The target is a phasin domain-containing protein from Methylobacterium.

Target sequence: MTSQLFDKIPAFDKSGIDSVMKNVSLVARTNQTVGTEMADYTKQSFEHGTATMKKLAEAKTPQSAMEIQAEFMKASYERMVAQAKLVGGLYAELAKEIGKPLEGLTKIKLPATN

Starting minibinder: SPERERKRRKIIQLARDLDRAFKARFAEIEREAEEDEDDGEEALRRYISKLAAAVKALMAAIFIITLAWVRLFNDN

A model of the two together, with the target as the first chain:
């Protein structure tokens, strides 16, 4: 009963199932990589902040403290921009990999009718 | 001025205490992540959430210390 039932169900296209499973796997790997990168970025941000706090604890003048704060804000902004570019690149690469099976379809052009 | 020097020392000590407290919090977050039996996306999300909250608090603390220094300057 069960083996004949599976034979009568429209056969899963193993090539199509493998392609879907590959894309699901690619999405999962990309999300895991992004998660790891965000964890690293957050940890580095914490270390940057504690290093800044140590500098503030060693400051002798209000002017030095204000310079330390300004440097911290600038470096924090630059790190945030770099992280956004890194993460964006990871998702752009994913989009390219998922799109590869569709490139054959987009290469089909109608004949010129001029 | 002895009063200004006393206030300066208090700001320095506050910064040292906060630095120590945040480093201790980080070590706690790392330990909790190592003890987390879940090694999937949920565990990673929990770790990132705890760490991001700590970073946000640390940024606020940096701002407060800087503000304290500015106030000390304006007491001139």
């Amino acid at each position: 009963m069960t083996s004949q039932l599976f034979d009568k169900i429209p056969a899963f296209d193993k090539s199509g199932i493998d392609s879907v499973m590959k894309n699901v796997s690619l999405v999962a790997r990309t999300n895991q990589t992004v998660g790891t990168e965000m964890a690293d970025y957050t940890k580095q941000s914490f270390e940057h902040g504690t290093a800044t706090m140590k500098k503030l604890a060693e400051a002798k003048t209000p002017q030095s403290a204000m310079e330390i704060q300004a440097e911290f804000m600038k470096a924090s902004y630059e790190r945030m921009v770099a992280q956004a570019k890194l993460v964006g690149g990871l998702y752009a690469e994913l989009a390219k990999e998922i799109g590869k099976p569709l490139e054959g379809l987009t290469k089909i052009k109608l004949p010129a009718t001029n | 001025s002895p009063e200004r020097e006393r206030k300066r020392r208090k700001i320095i000590q506050l910064a040292r205490d906060l630095d120590r407290a945040f480093k201790a919090r980080f070590a706690e977050i790392e330990r909790e992540a190592e003890e987390d039996e879940d090694d999937g996306e949920e565990a990673l999300r929990r770790y990132i959430s705890k760490l991001a909250a700590a970073v946000k608090a640390l940024m606020a603390a940096i701002f407060i210390i800087t503000l304290a220094w500015v106030r000390l300057f304006n007491d001139n």

All structures and binding outcomes here were predicted by a model, and none was measured.

The first step was L44S, in the binder's second helix, and predicted binding remained comparable. Leu44 had rested against target Gly35, whereas serine found no steady partner, so that contact seemed to contribute little. The starting design stayed the parent.

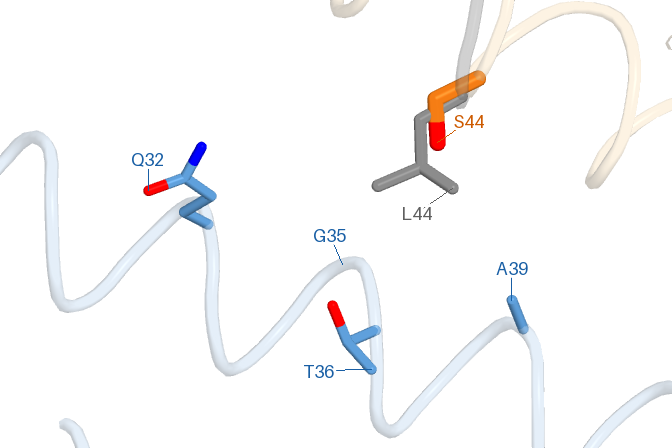
L44S near target Gln32, Gly35, Thr36 and Ala39, with the old side chain gray, the new one orange and target residues blue. Dashes in these pictures mark polar contacts in a single prediction; a bond that most other predictions lack is treated as absent in the text.

In silico, the R8L+L51R+A61E variant's affinity declined relative to the parent. Binder Leu51 had sat against target Thr42 and Lys43, while Arg8 only grazed target Ala59 and Lys60, and Ala61 target Met53. The variant could not be placed reliably. New charges beside Lys43 and the nonpolar Met53 were plausible causes, but no substitution was isolated.

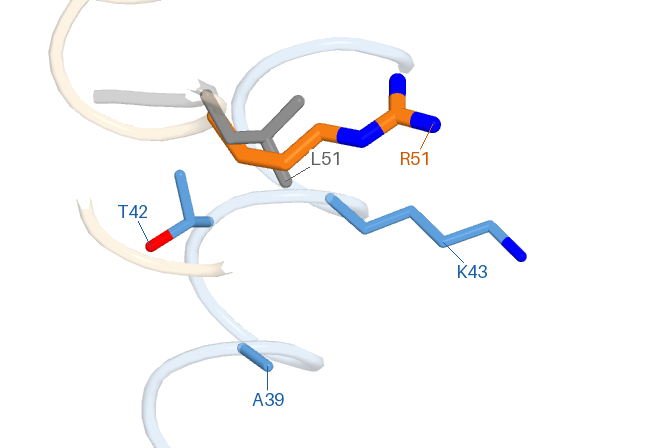
L51R laid onto the parent's pose, with target Ala39, Thr42 and Lys43.

Modeling suggested that, upon I65V in the second helix, the binder gained affinity. Valine met the same target residues as isoleucine, Met53 and Leu56, so the contacts did not explain the gain. Being one carbon smaller may have eased a tight fit. This variant became the parent.

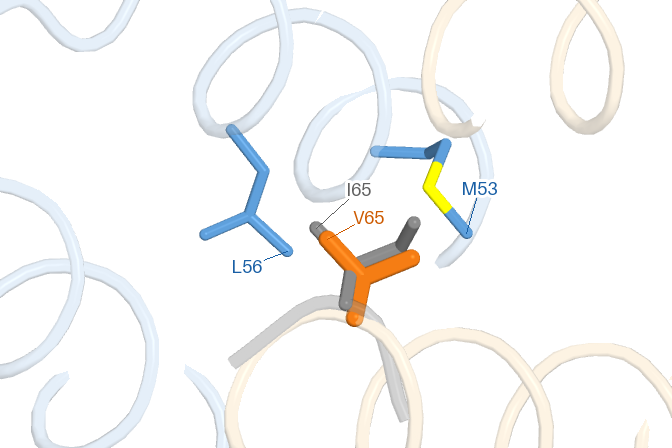
I65V with target Met53 and Leu56.

The V70W variant looked like neither a better nor a worse binder than the parent in the model. Both side chains, near the end of the second helix, lay against target Met66, and the large ring found no additional partner.

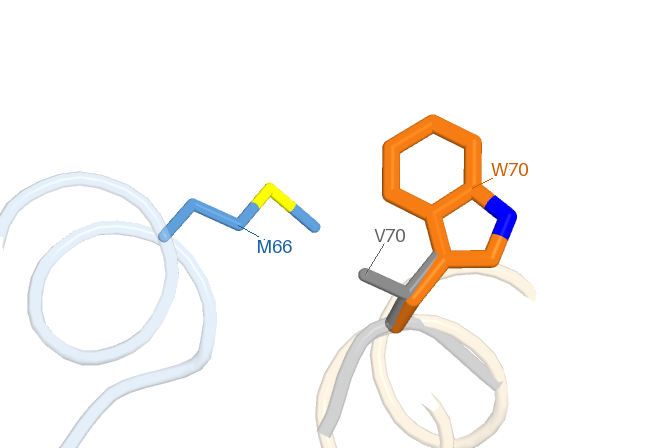
V70W with target Met66.

F22V, in the first helix, was predicted to weaken binding. Valine still reached target Phe46, as phenylalanine had, but binder Leu51 and Ala54 lost their contacts with it. The binder's ring probably helped hold together a hydrophobic cluster around Phe46.

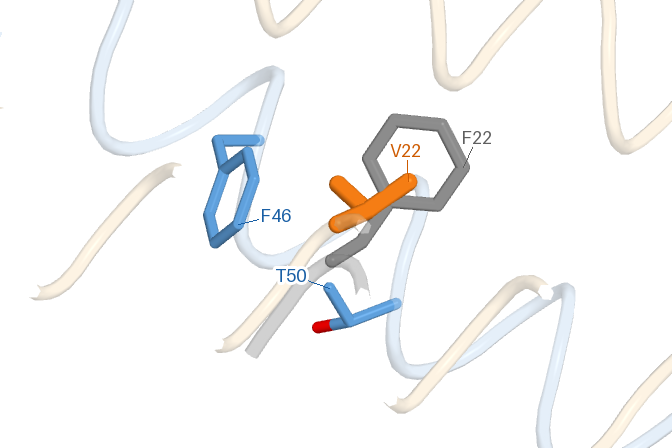
F22V with target Phe46 and Thr50.

Computationally, the binder carrying R8Q bound comparably to the parent. Early in the first helix, arginine and glutamine each hydrogen-bonded to the backbone of Lys60 in a target loop. A neutral donor apparently served as well as a charged one.

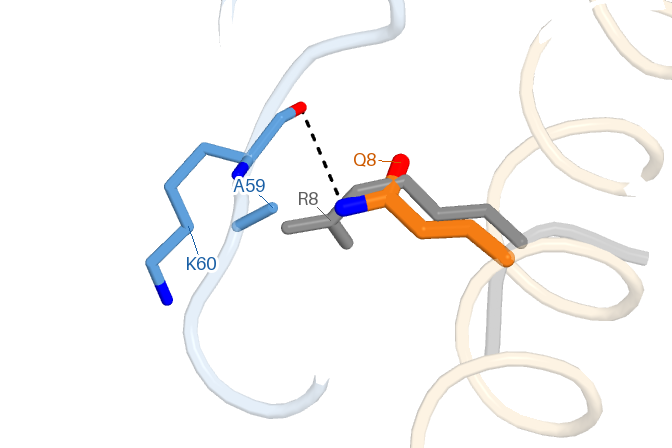
R8Q with target Ala59 and Lys60.

Predicted binding deteriorated after Y47L in the second helix. Tyrosine had covered target Ala39, whereas leucine only brushed target Gly35. Binder Ala15, Asp19 and Ile48 also lost target Ala57, Met53 and Ala39, respectively, while contacts formed with target Asn31, Thr42 and Thr50. This suggested that the whole binder shifted without the ring.

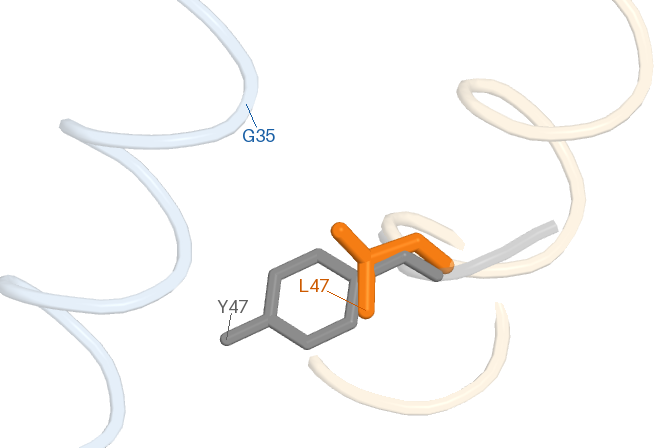
Y47L with target Gly35, the old binder laid onto the new pose.

With A15L+F26L+L44E, computed affinity fell far below the parent's. Binder Ala15 had contacted target Ala57, Phe26 had met target Lys43 and Phe46, and Leu44 had met target Gly35. The variant had no dependable binding arrangement. Crowding at position 15, the lost ring or the new charge could each have contributed.

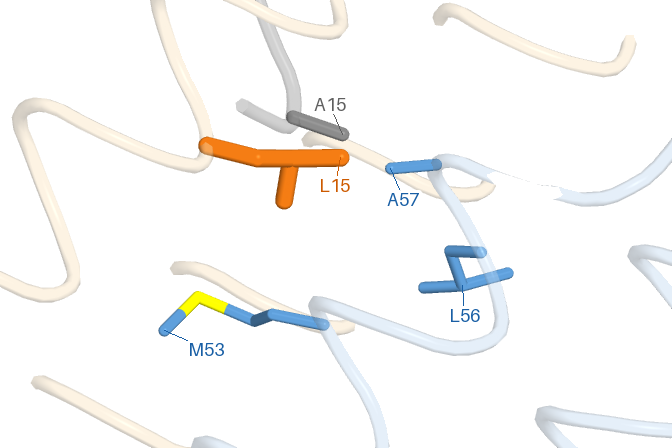
A15L with target Met53, Leu56 and Ala57.

Upon A54L in the second helix, the binder gained affinity in the model. Both residues touched target Phe46, but the larger leucine probably covered its ring more fully. The substitution was carried forward alongside I65V.

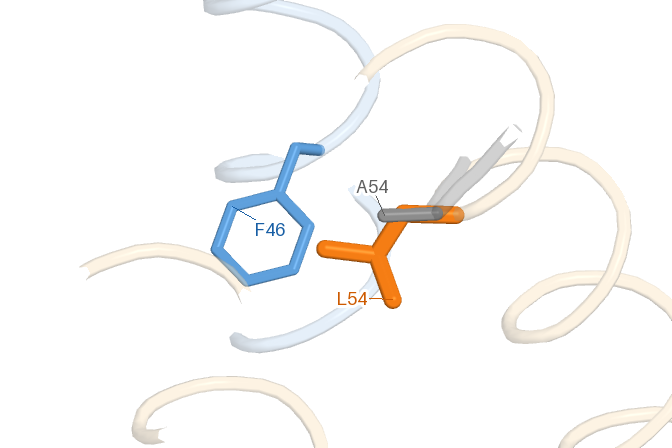
A54L with target Phe46.

The V55K variant looked like a far worse binder than the parent in the prediction. Valine, midway along the second helix, had fitted against target Ser45 and Phe46. Lysine kept only Ser45, and binder Leu51 lost Phe46 too. A long, charged side chain likely disrupted this nonpolar patch.

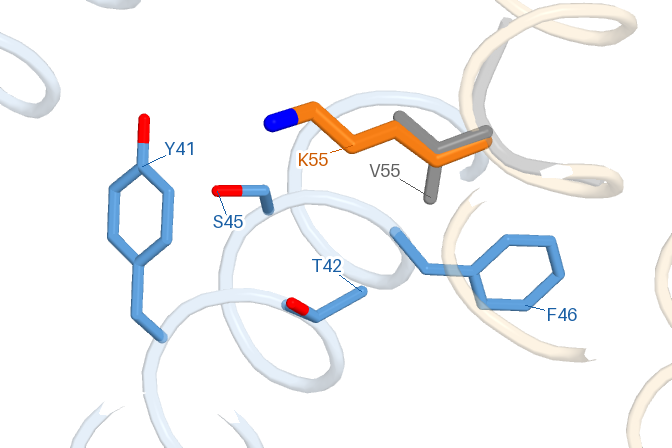
V55K with target Tyr41, Thr42, Ser45 and Phe46.

The next step, D19F+F26G+F73D, was predicted to strengthen binding. In the first helix, Asp19 had only skimmed target Thr50 and Met53, whereas phenylalanine settled against both and Lys54. Gly26 gave up the old ring's hold on target Lys43 and scarcely reached Phe46. In the second helix, Asp73 met target Pro62 as phenylalanine had.

Elsewhere, binder Arg8, Ala15 and Leu58 gained packing against target Lys60, Leu56 and Met53, respectively, while binder Phe22 lost Phe46. The helices may have reseated more snugly, but no single substitution could take the credit. All three entered the parent.

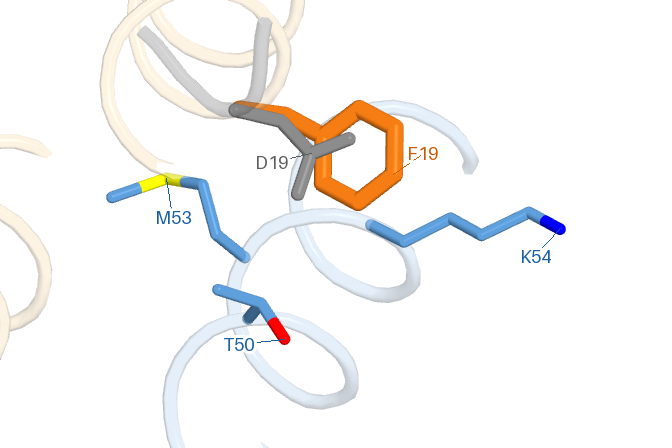
D19F with target Thr50, Met53 and Lys54.

Computationally, the binder carrying L58A bound less favorably than the parent. From the second helix, leucine had spanned target Phe46, Gly49, Thr50 and Met53, while alanine hardly reached Met53. Binder Ala61 and Ile62 picked up Met53, but Ala15, Leu44 and Tyr47 each lost a target contact. The truncation probably left a central hollow.

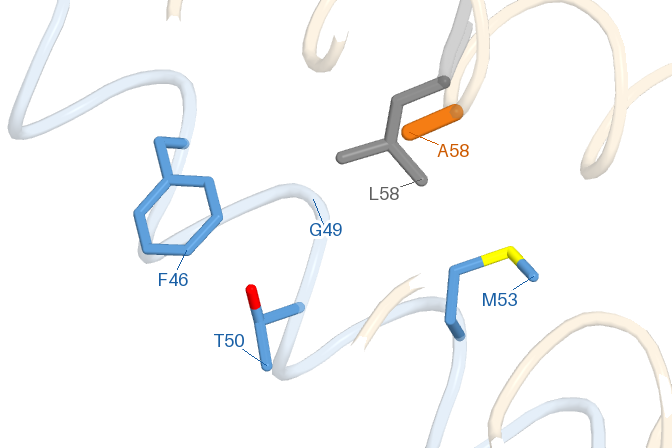
L58A with target Phe46, Gly49, Thr50 and Met53.

Modeled binding remained comparable after K23T in the first helix. Lysine had leaned on target Thr50, while threonine only grazed Thr50 and Phe46. The lysine's contact appeared dispensable, and the parent was unchanged.

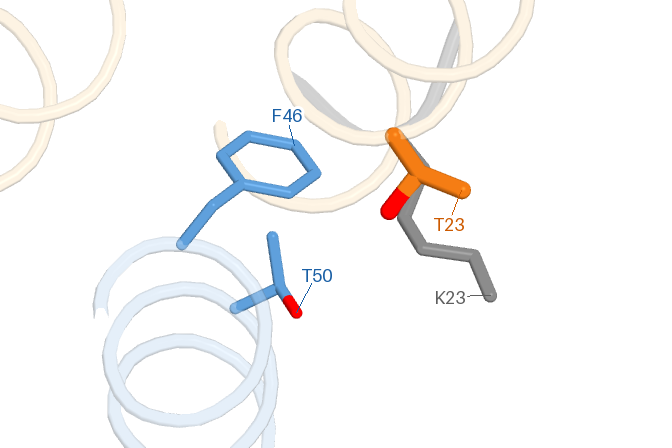
K23T with target Phe46 and Thr50.

In silico, the M59F variant's affinity was on par with the parent's. Either second-helix side chain lay against target Phe72, so pairing aromatic rings seemed to offer nothing over flexible methionine, which stayed.

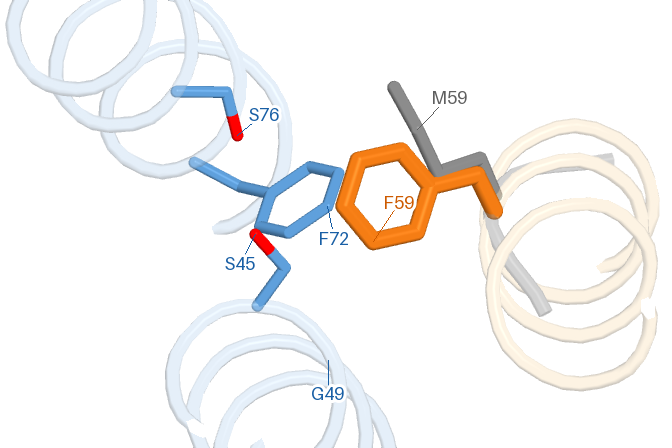
M59F with target Ser45, Gly49, Phe72 and Ser76.

Modeling suggested that the binder retained its affinity upon L18F in the first helix. Phenylalanine kept leucine's contact with target Met53, and binder Ile62 also reached that residue. Either hydrophobic side chain apparently sufficed, and leucine was kept.

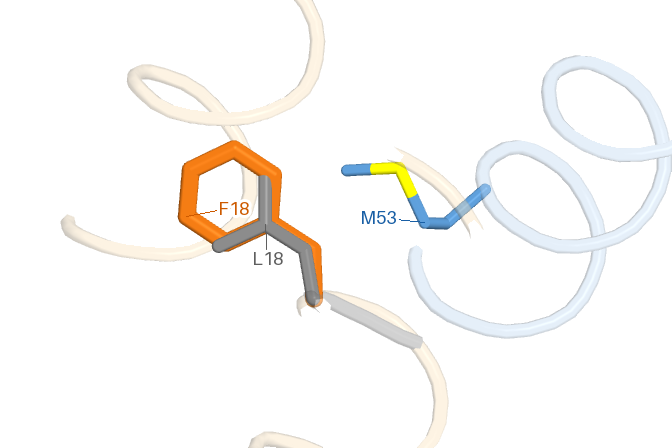
L18F with target Met53.

The F19E variant looked neither better nor worse than the parent in the prediction. Glutamate kept target Met53 and Lys54 but lost Thr50. Binder Leu58 lost Met53 and binder Arg8 approached the like-charged target Lys60, while binder Ile12 and Thr66 gained target Ala57 and Met66, respectively. A negative charge near Lys54 may have offset the lost ring, so position 19 did not seem to require an aromatic residue.

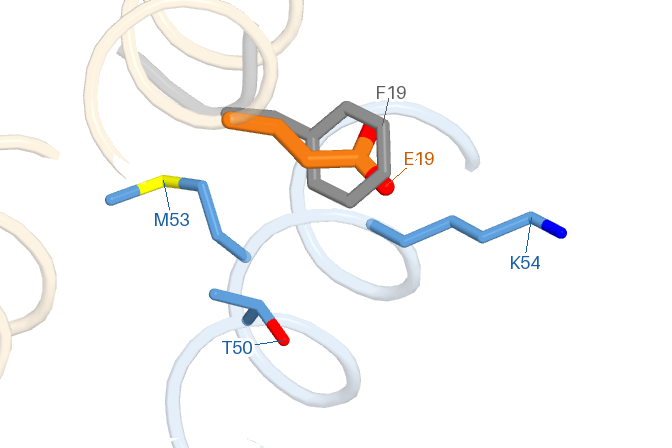
F19E with target Thr50, Met53 and Lys54.

The best design overall carried D19F+F26G+A54L+I65V+F73D. It had a confidently modeled interface and was predicted to bind far better than the start.

Final sequence: SPERERKRRKIIQLARDLFRAFKARGAEIEREAEEDEDDGEEALRRYISKLAALVKALMAAIFIVTLAWVRLDNDN

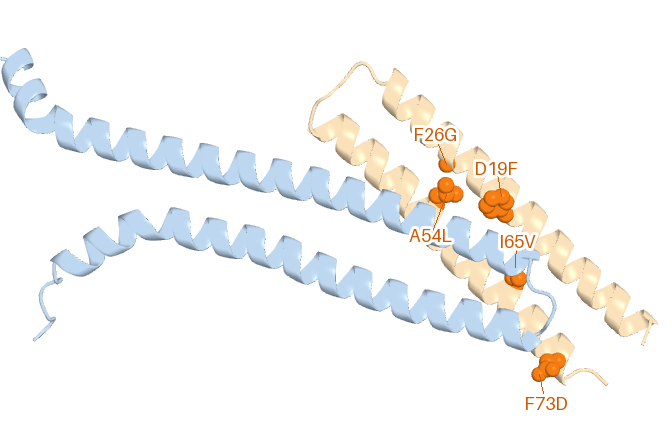
The final complex, with the target pale blue, the binder pale orange and side chains that differ from the start as orange spheres.

Against this target, the predictions favored a hydrophobic stripe along the binder's second helix. Leu51, Leu54, Val55 and Leu58 surrounded target Phe46, and Tyr47, which outperformed leucine, covered target Ala39. Further along, Ile62 reached target Leu56 and Phe72, and Val65 suited target Met53 and Leu56 better than isoleucine. Binder Thr66 hydrogen-bonded to target Gln69, and Trp69 lay along the target loop from Ala59 to Pro62, though positions 62, 66 and 69 were never varied.

Other binder positions allowed a choice: arginine or glutamine as a hydrogen-bond donor at 8, phenylalanine or glutamate at 19, and aliphatic or aromatic side chains at 18, 59 and 70. The predictions argued most clearly against lysine at 55, and also against shrinking Leu58, Tyr47 or Phe22, the last tested while it still touched target Phe46. Charges at 51 and 61 and extra bulk at 15 deserve caution too, although they were tried only in combinations.